Side-chain preferences of a minibinder against a DUF6998 domain-containing protein

The surface covered by the binder on this DUF6998 domain-containing protein comprised two helices and the loop between them, with a hydrophobic centre and a largely polar or charged rim. The 63-residue minibinder laid its own first two helices and a following loop across this patch. All structures and effects on binding were computed rather than measured, and may be mistaken.

Target sequence: MATFIHPNPETAQAIHDLYAITNRLNNLYPGRHFTPDGHMVGSLGEVVAADYYGLKLFEASRPVHDAEDHQGRLIQIKATQGTRVSLNEEPNYLIVLLIHPDGSFEEICNGPGKQVWEACGKQQKTSQRPISLTKLRTLNQSVQAAEKIAPPKLQKDSP

Starting binder sequence: MSISRELYDLMMRLARIAERSGNAEEVARALIQFYRDAIAAGIDTGGSKEYIEDFEFLLRELQ

The predicted pose of the binder on its target:
């Protein structure tokens, strides 16, 4: 069962509008292939993940990890519109999101980074390689609920 | 309204949303490159050079 993250309405609408305008451009100029930029998708994914999972984002210059949760777990966040992501170091925790044109994000994997890094490591006779979303989904099936970065309860707890 | 203006307004919204990631410079560069690719494809952008200059100005504000 896939987990979908729905950002606040303004963010979801902006993402929807982004894909709508690229579709319009592709219709107006057949033979061209306009798509949102991957760096933009990545940055949007970090903000959406931080809001959904209750994470504190680090400065962009910080190596390896993008955020930490309330328990102090260090998390690398990847967001893509494609079929794979790549890793160049083992993260403590990894969240991979797939952006959808309606402005939602699909959680592809969420959990300790070690098993994902080891899956890349099986190919270490060659240069480090991307890992497919298909393989990430398969690995994610073995992650226990306690090992996942869970979204918090309502941030404004009232009696 | 031109596609260029709609794209500019949308990119402004996206840049503000992405500011918290600390990657605002990368996002702004991607937005500028998107306009440059549109110009190279022959799309009537209606003042895209001015929009690029506006994005460069906004990079400083997003820091």
């Amino acid at each position: 069962m896939a987990t979908f993250i729905h950002p606040n309405p303004e963010t979801a609408q902006a993402i929807h509008d982004l894909y709508a305008i690229t579709n319009r451009l592709n219709n107006l100029y057949p033979g061209r292939h306009f798509t949102p930029d991957g760096h933009m998708v990545g940055s949007l994914g970090e903000v959406v993940a931080a809001d959904y999972y209750g994470l504190k984002l680090f400065e962009a210059s910080r190596p390896v990890h993008d955020a930490e949760d309330h328990q102090g777990r260090l998390i690398q966040i990847k967001a893509t519109q494609g079929t794979r992501v790549s890793l160049n170091e083992e993260p403590n925790y990894l969240i991979v999101l797939l952006i959808h044109p309606d402005g939602s994000f699909e959680e592809i994997c969420n959990g300790p980074g070690k098993q994902v890094w080891e899956a890349c490591g099986k190919q270490q006779k060659t240069s480090q390689r991307p890992i497919s979303l298909t393989k990430l989904r398969t690995l994610n099936q073995s992650v226990q609920a306690a090992e996942k970065i869970a979204p918090p309860k309502l941030q404004k707890d009232s009696p | 309204m031109s596609i260029s203006r709609e794209l500019y307004d949308l990119m402004m919204r996206l840049a503000r949303i992405a500011e918290r990631s600390g990657n605002a410079e990368e996002v702004a560069r991607a937005l500028i490159q998107f306009y440059r690719d549109a110009i190279a494809a022959g799309i009537d952008t209606g003042g895209s050079k001015e929009y690029i200059e506006d994005f460069e100005f906004l990079l400083r504000e997003l820091q």

Mutations refer to the binder. Each mutant was made from, and compared with, the working design, meaning the best sequence up to that point.

1. I17L altered a first-helix isoleucine that rested on target T11 and L44. The mutant was much less likely to bind, by the model, and had no reliable placement. Since the two side chains are equal in size, the site probably depended on the shape of isoleucine, which branches nearer the backbone.

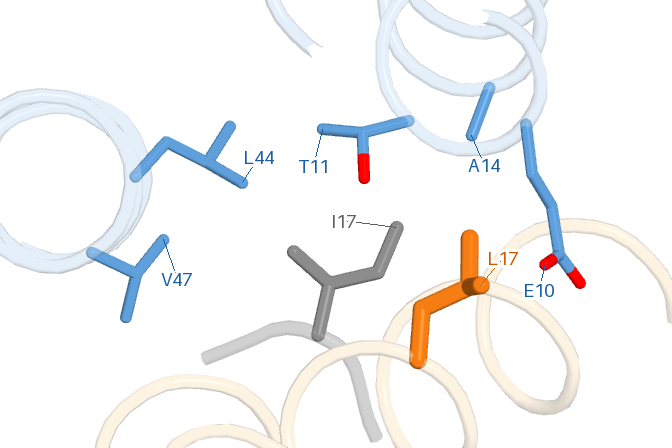
I17L with target E10, T11, A14, L44 and V47, showing the old side chain in gray, the new in orange and target residues in blue. In every panel, a dashed line is a polar contact in that particular model; the description keeps to bonds found in a majority of the models.

2. E6I/A38M replaced a glutamate salt-bridged to target R24 and an alanine that grazed target F34. The pair was predicted to weaken binding greatly, leaving the complex unresolved. Loss of the charge pair or crowding by methionine could have been responsible.

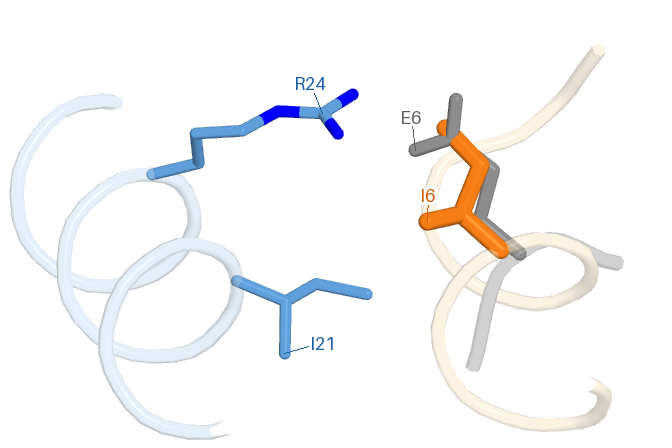
E6I, overlaid on the earlier pose, beside target I21 and R24.

3. In I3T/R13F, the original isoleucine lay against target I21 and L25, while the arginine touched target A14 and paired with D17. The modelled interaction became far weaker, with no dependable pose. A hydrophobic contact and a salt bridge were presumably both compromised, but their contributions could not be separated.

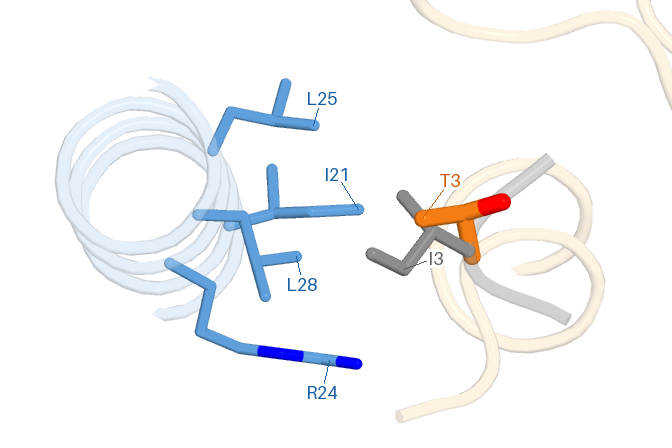
I3T, overlaid on the earlier pose, near target I21, R24, L25 and L28.

4. I3W/S21N changed the same isoleucine together with a serine that met target S43. By the model, binding became much less likely, and the binder's position was uncertain. Both replacements were larger, so either may have obstructed its end of the first helix.

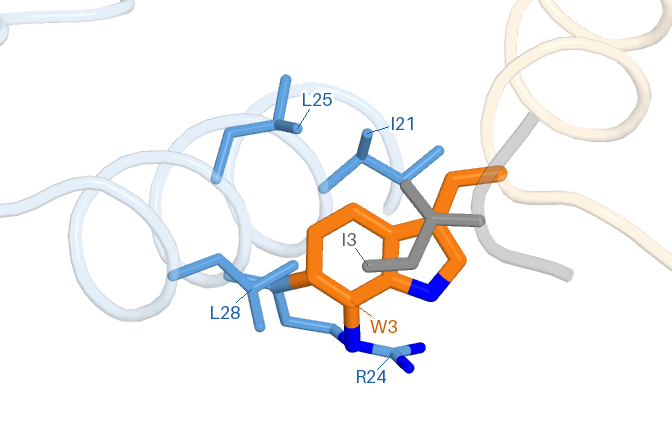
I3W among target I21, R24, L25 and L28.

5. I43V/D44S fell in the binder loop, where isoleucine contacted target L25, Y29 and F34 and aspartate only brushed Y29. Predicted binding weakened sharply, and no trustworthy complex emerged. Valine may have been too short for this hydrophobic cluster, although removing the aspartate could also have disturbed the loop.

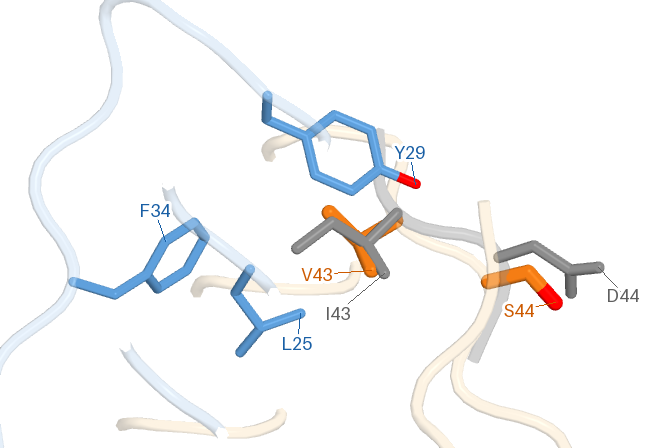
I43V/D44S, overlaid on the earlier pose, with target L25, Y29 and F34.

6. N23L/A30K replaced two second-helix residues, an asparagine hydrogen-bonded to target E46 and an alanine lying against target D37. This mutant was far less likely to bind, by the model, and its contacts could not be assigned. The leucine side chain could not supply the hydrogen bond, and lysine may have fitted poorly despite the nearby negative charge.

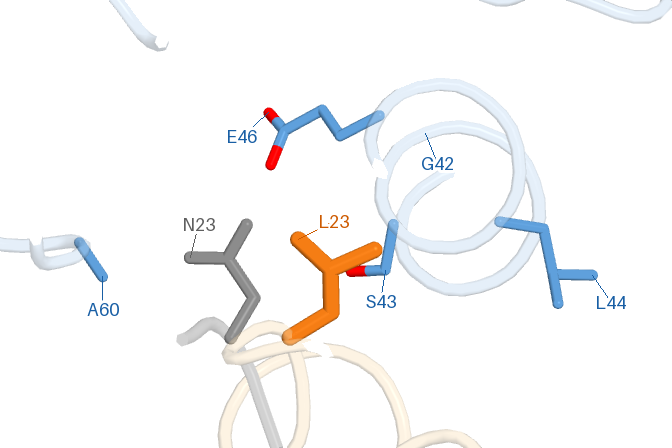
N23L, overlaid on the earlier pose, near target S43, L44 and E46.

7. E6M/A38K exchanged the partner of target R24 and the alanine at the edge of target F34. The modelled interaction was much weaker and lacked a settled geometry. As in mutant 2, the result suggested a need for the salt bridge, a small residue at binder position 38, or both.

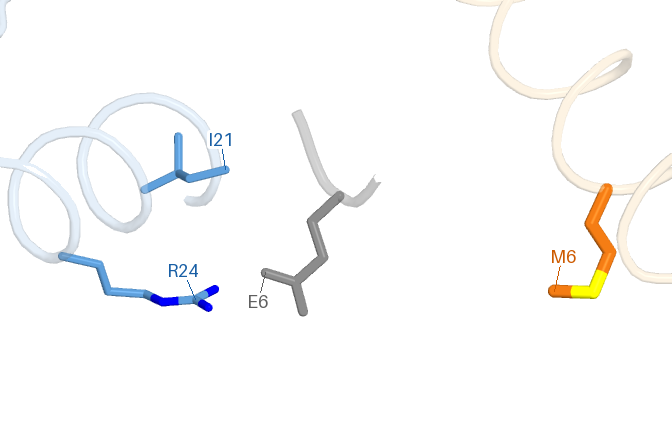
E6M, overlaid on the earlier pose, with target I21 and R24.

8. V27I enlarged a second-helix valine that sat on target M40. It was predicted to strengthen binding, and the mutant became the working design. Isoleucine retained the M40 contact, and binder A18 now touched target S43. The added carbon probably filled space beside the hydrophobic methionine while preserving the branching of valine.

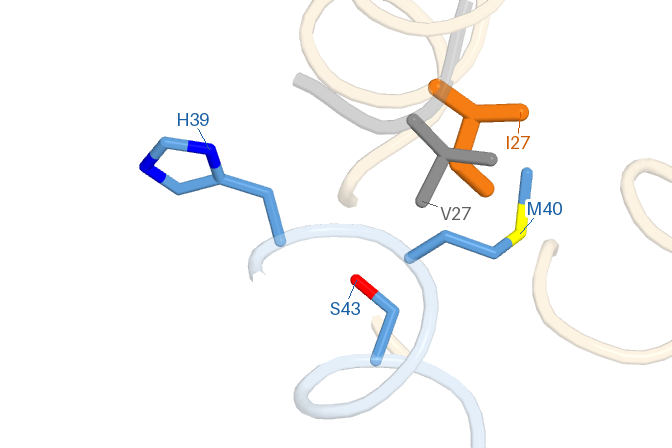
V27I beside target H39, M40 and S43.

9. N23E substituted an asparagine that, in the working design, hydrogen-bonded to target S43. Binding became much less likely, by the model, with no credible bound arrangement. A negative charge near target E46 may have been difficult to accommodate in this sequence background.

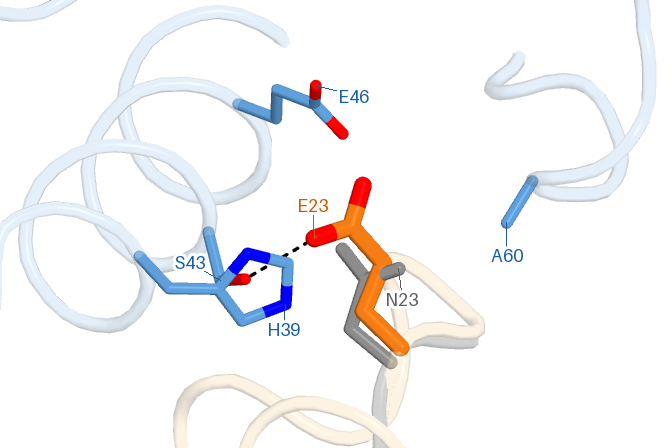
N23E with target H39, S43, E46 and A60.

10. L7V shortened a first-helix leucine in contact with target I21. The mutation was predicted to weaken binding markedly, and the binder could not be placed reliably. Valine probably reached I21 less well, and it is also less favourable in helices.

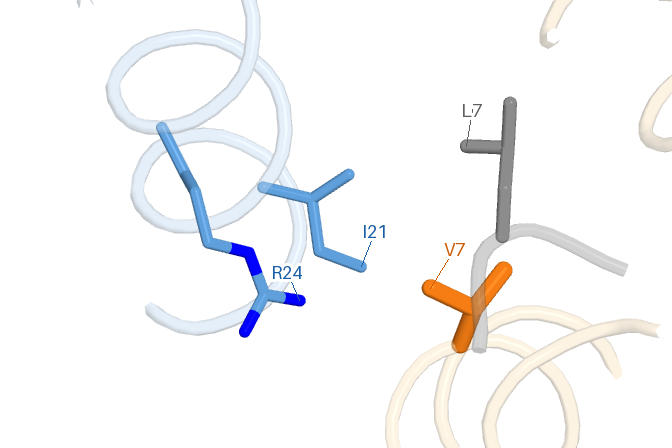
L7V beside target I21 and R24.

11. L14I/E26R altered a leucine nestled among target A14, L18, M40 and L44 and a glutamate hydrogen-bonded to target H39. The modelled interaction grew far weaker, leaving the new contacts undefined. Altered branching in the hydrophobic centre and charge reversal beside the histidine were both plausible causes.

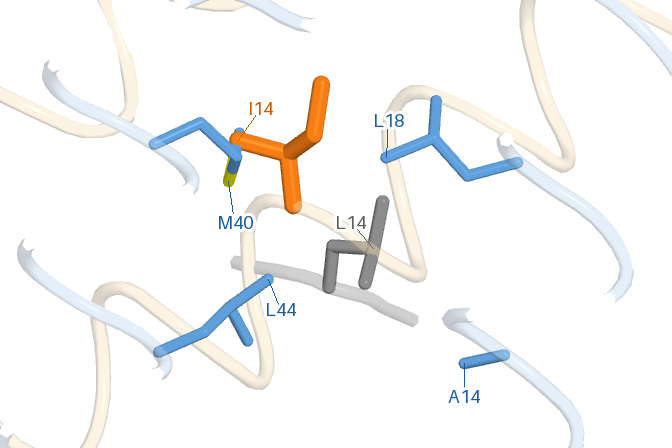
L14I, overlaid on the earlier pose, among target A14, L18, M40 and L44.

12. N23E/L31A replaced the asparagine bonded to target S43 and a leucine that by then only skimmed target M40. The mutant was more likely to bind, by the model, and both mutations were carried forward. Glutamate kept the S43 hydrogen bond and leaned on target V47, although it lay near the like-charged E46. Binder I3, M11 and I27 gained contacts with target R24, M40 and L44, respectively, while binder L14 lost much of its packing. Only L31A distinguished this sequence from mutant 9, suggesting that the smaller residue let the interface settle in a way that accommodated glutamate.

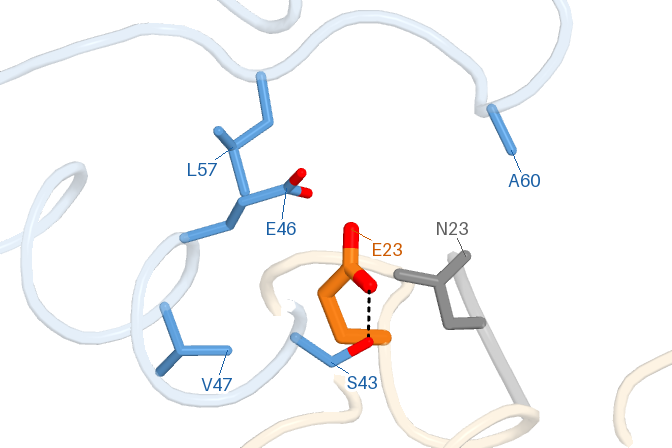
N23E among target S43, E46, V47, L57 and A60.

13. L10A/A30Q changed a leucine spanning target A14, D17, L18 and I21 and an alanine touching target D37 and M40. The modelled interaction became much stronger, and this mutant became the working design. The new alanine touched only L18, whereas glutamine lay along target P36, D37 and M40 and hydrogen-bonded to the D37 backbone. Binder R20 gained a salt bridge to target E10, and binder L14 and E23 reached target I15 and L57, respectively, though some second-helix packing was lost. Closer seating of the first helix and the new bond to the target loop may both have contributed.

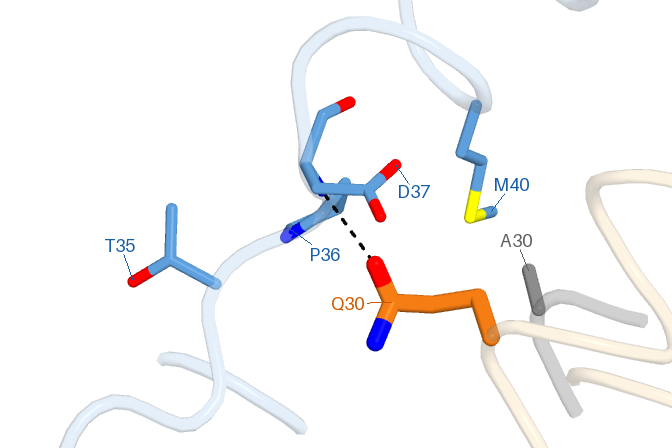
A30Q with target T35, P36, D37 and M40.

14. A10M lengthened the alanine that rested on target L18. Predicted binding weakened greatly. Methionine reached target D17, L18 and I21, but binder M11, L14 and Q30 lost their respective contacts with target L18, I15 and P36. Bulk here probably held the surrounding interface apart, consistent with a benefit from the earlier removal of leucine.

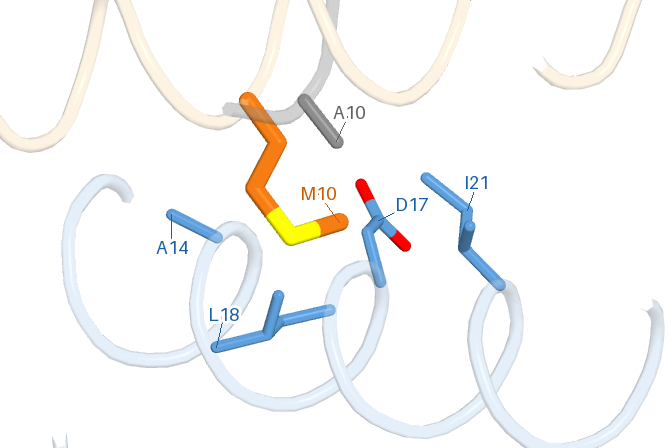
A10M among target A14, D17, L18 and I21.

15. I27M/F34Y replaced the isoleucine on target M40 and a phenylalanine lying against target T22, F34, T35 and P36. By the model, the mutant was far less likely to bind. Methionine extended to target S43 and L44, and tyrosine hydrogen-bonded to the backbone of target F34 but left T35 and P36. The salt bridge to target E10 also disappeared. The new contacts may have come at the expense of the overall fit.

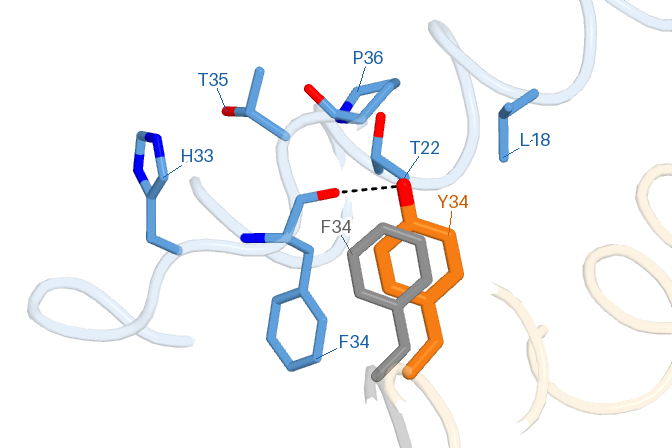
Binder F34Y beside target T22, F34, T35 and P36.

16. In E6Q/I43E, the original glutamate touched target I21 and paired with R24, and the isoleucine rested on target Y29 and F34. These mutations were predicted to weaken binding severely, and gave no convincing pose. Neutralising the salt bridge and placing a carboxylate against aromatic rings could each have been costly.

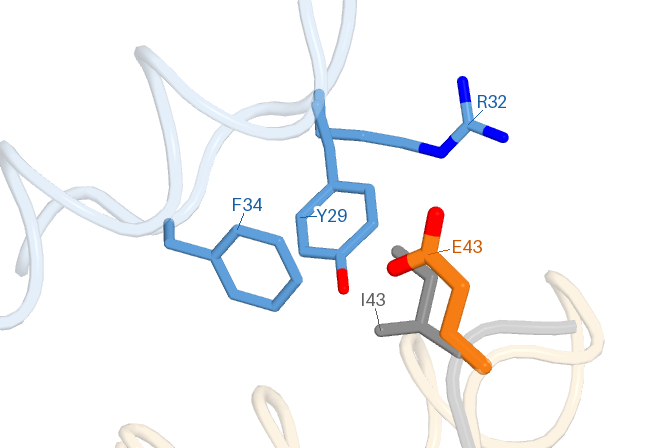
I43E, overlaid on the earlier pose, near target Y29, R32 and F34.

17. I3L exchanged the isoleucine against target R24 and L25 for its isomer. The modelled interaction was essentially unchanged, so the working design kept isoleucine. Leucine touched only L25, suggesting that this peripheral site tolerated either medium-sized hydrophobic side chain.

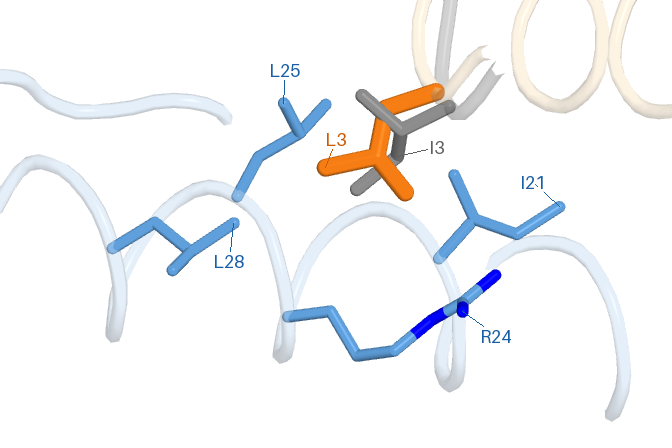
I3L with target I21, R24, L25 and L28.

18. S21I/E26R altered a serine in marginal contact with target V47 and L57 and the glutamate against target H39. Binding was much less likely, by the model. Isoleucine met target E46, V47 and L57, and arginine stayed on H39, but binder E23 lost its hold on V47 and L57, and binder R20 its salt bridge. Isoleucine may have displaced E23, although the charge reversal shared with mutant 11 could also explain the result.

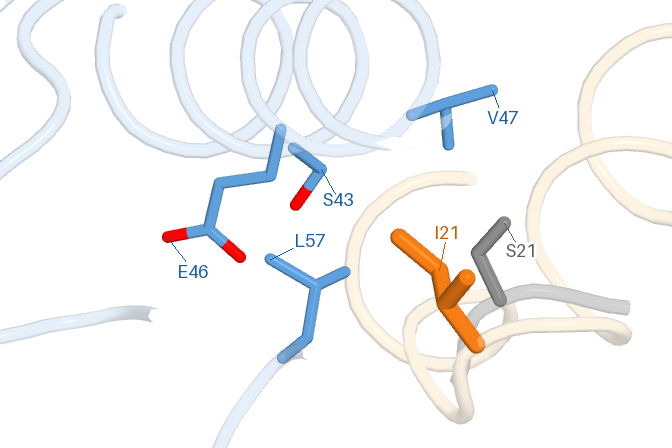
S21I beside target S43, E46, V47 and L57.

19. Q30K replaced the glutamine that lay along target P36, D37 and M40 and bonded to the D37 backbone. The modelled interaction became far weaker, with no well-defined complex. The site apparently suited a neutral amide able to engage the backbone better than a positive charge, in agreement with mutant 6.

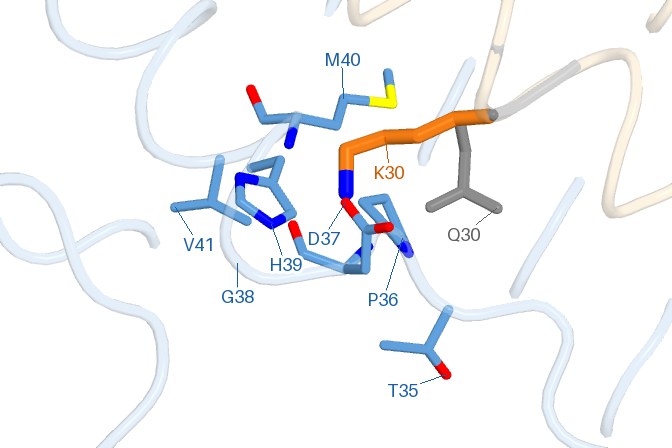
Q30K, overlaid on the earlier pose, near target P36, D37, G38 and M40.

The best design overall was mutant 13, which carried L10A/N23E/V27I/A30Q/L31A. It was predicted to bind much more strongly than the starting sequence, and its interface was modelled with confidence.

Final binder sequence: MSISRELYDAMMRLARIAERSGEAEEIARQAIQFYRDAIAAGIDTGGSKEYIEDFEFLLRELQ

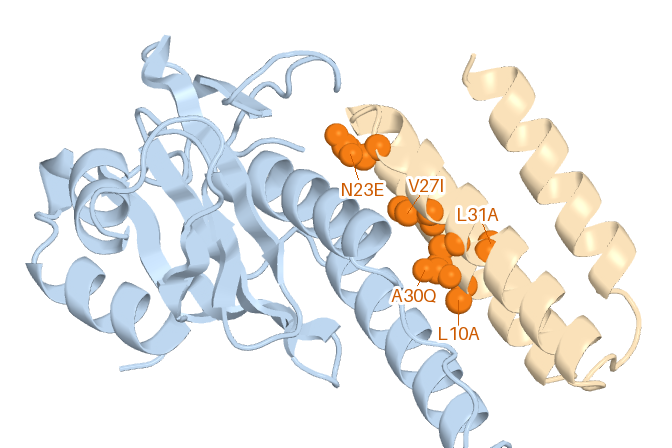
The final complex, with the target in pale blue, the binder in pale orange and side chains differing from the start as orange spheres.

Taken together, the predictions favoured closely fitted hydrophobic residues on the binder: L7 against target I21, I17 against target T11, and I27 against target M40. Small residues were preferred at binder position 10 and, alongside E23, at position 31, while position 3 accepted isoleucine or leucine. Binder L14 in the centre, and binder F34 and I43 on the target loop, also carried the interface, although they were varied only in double mutants.

At the rim, the predictions favoured binder Q30 against the backbone of target D37 and, less directly, glutamates at positions 6 and 26 facing target R24 and H39. The salt bridge from binder R20 to target E10 accompanied the best fit. They disfavoured bulk at binder position 10, lysine at 30, glutamate at 23 with leucine at 31, and even conservative replacements at 7 and 17. Larger side chains that gained local contacts while disrupting those elsewhere were likewise predicted to weaken binding.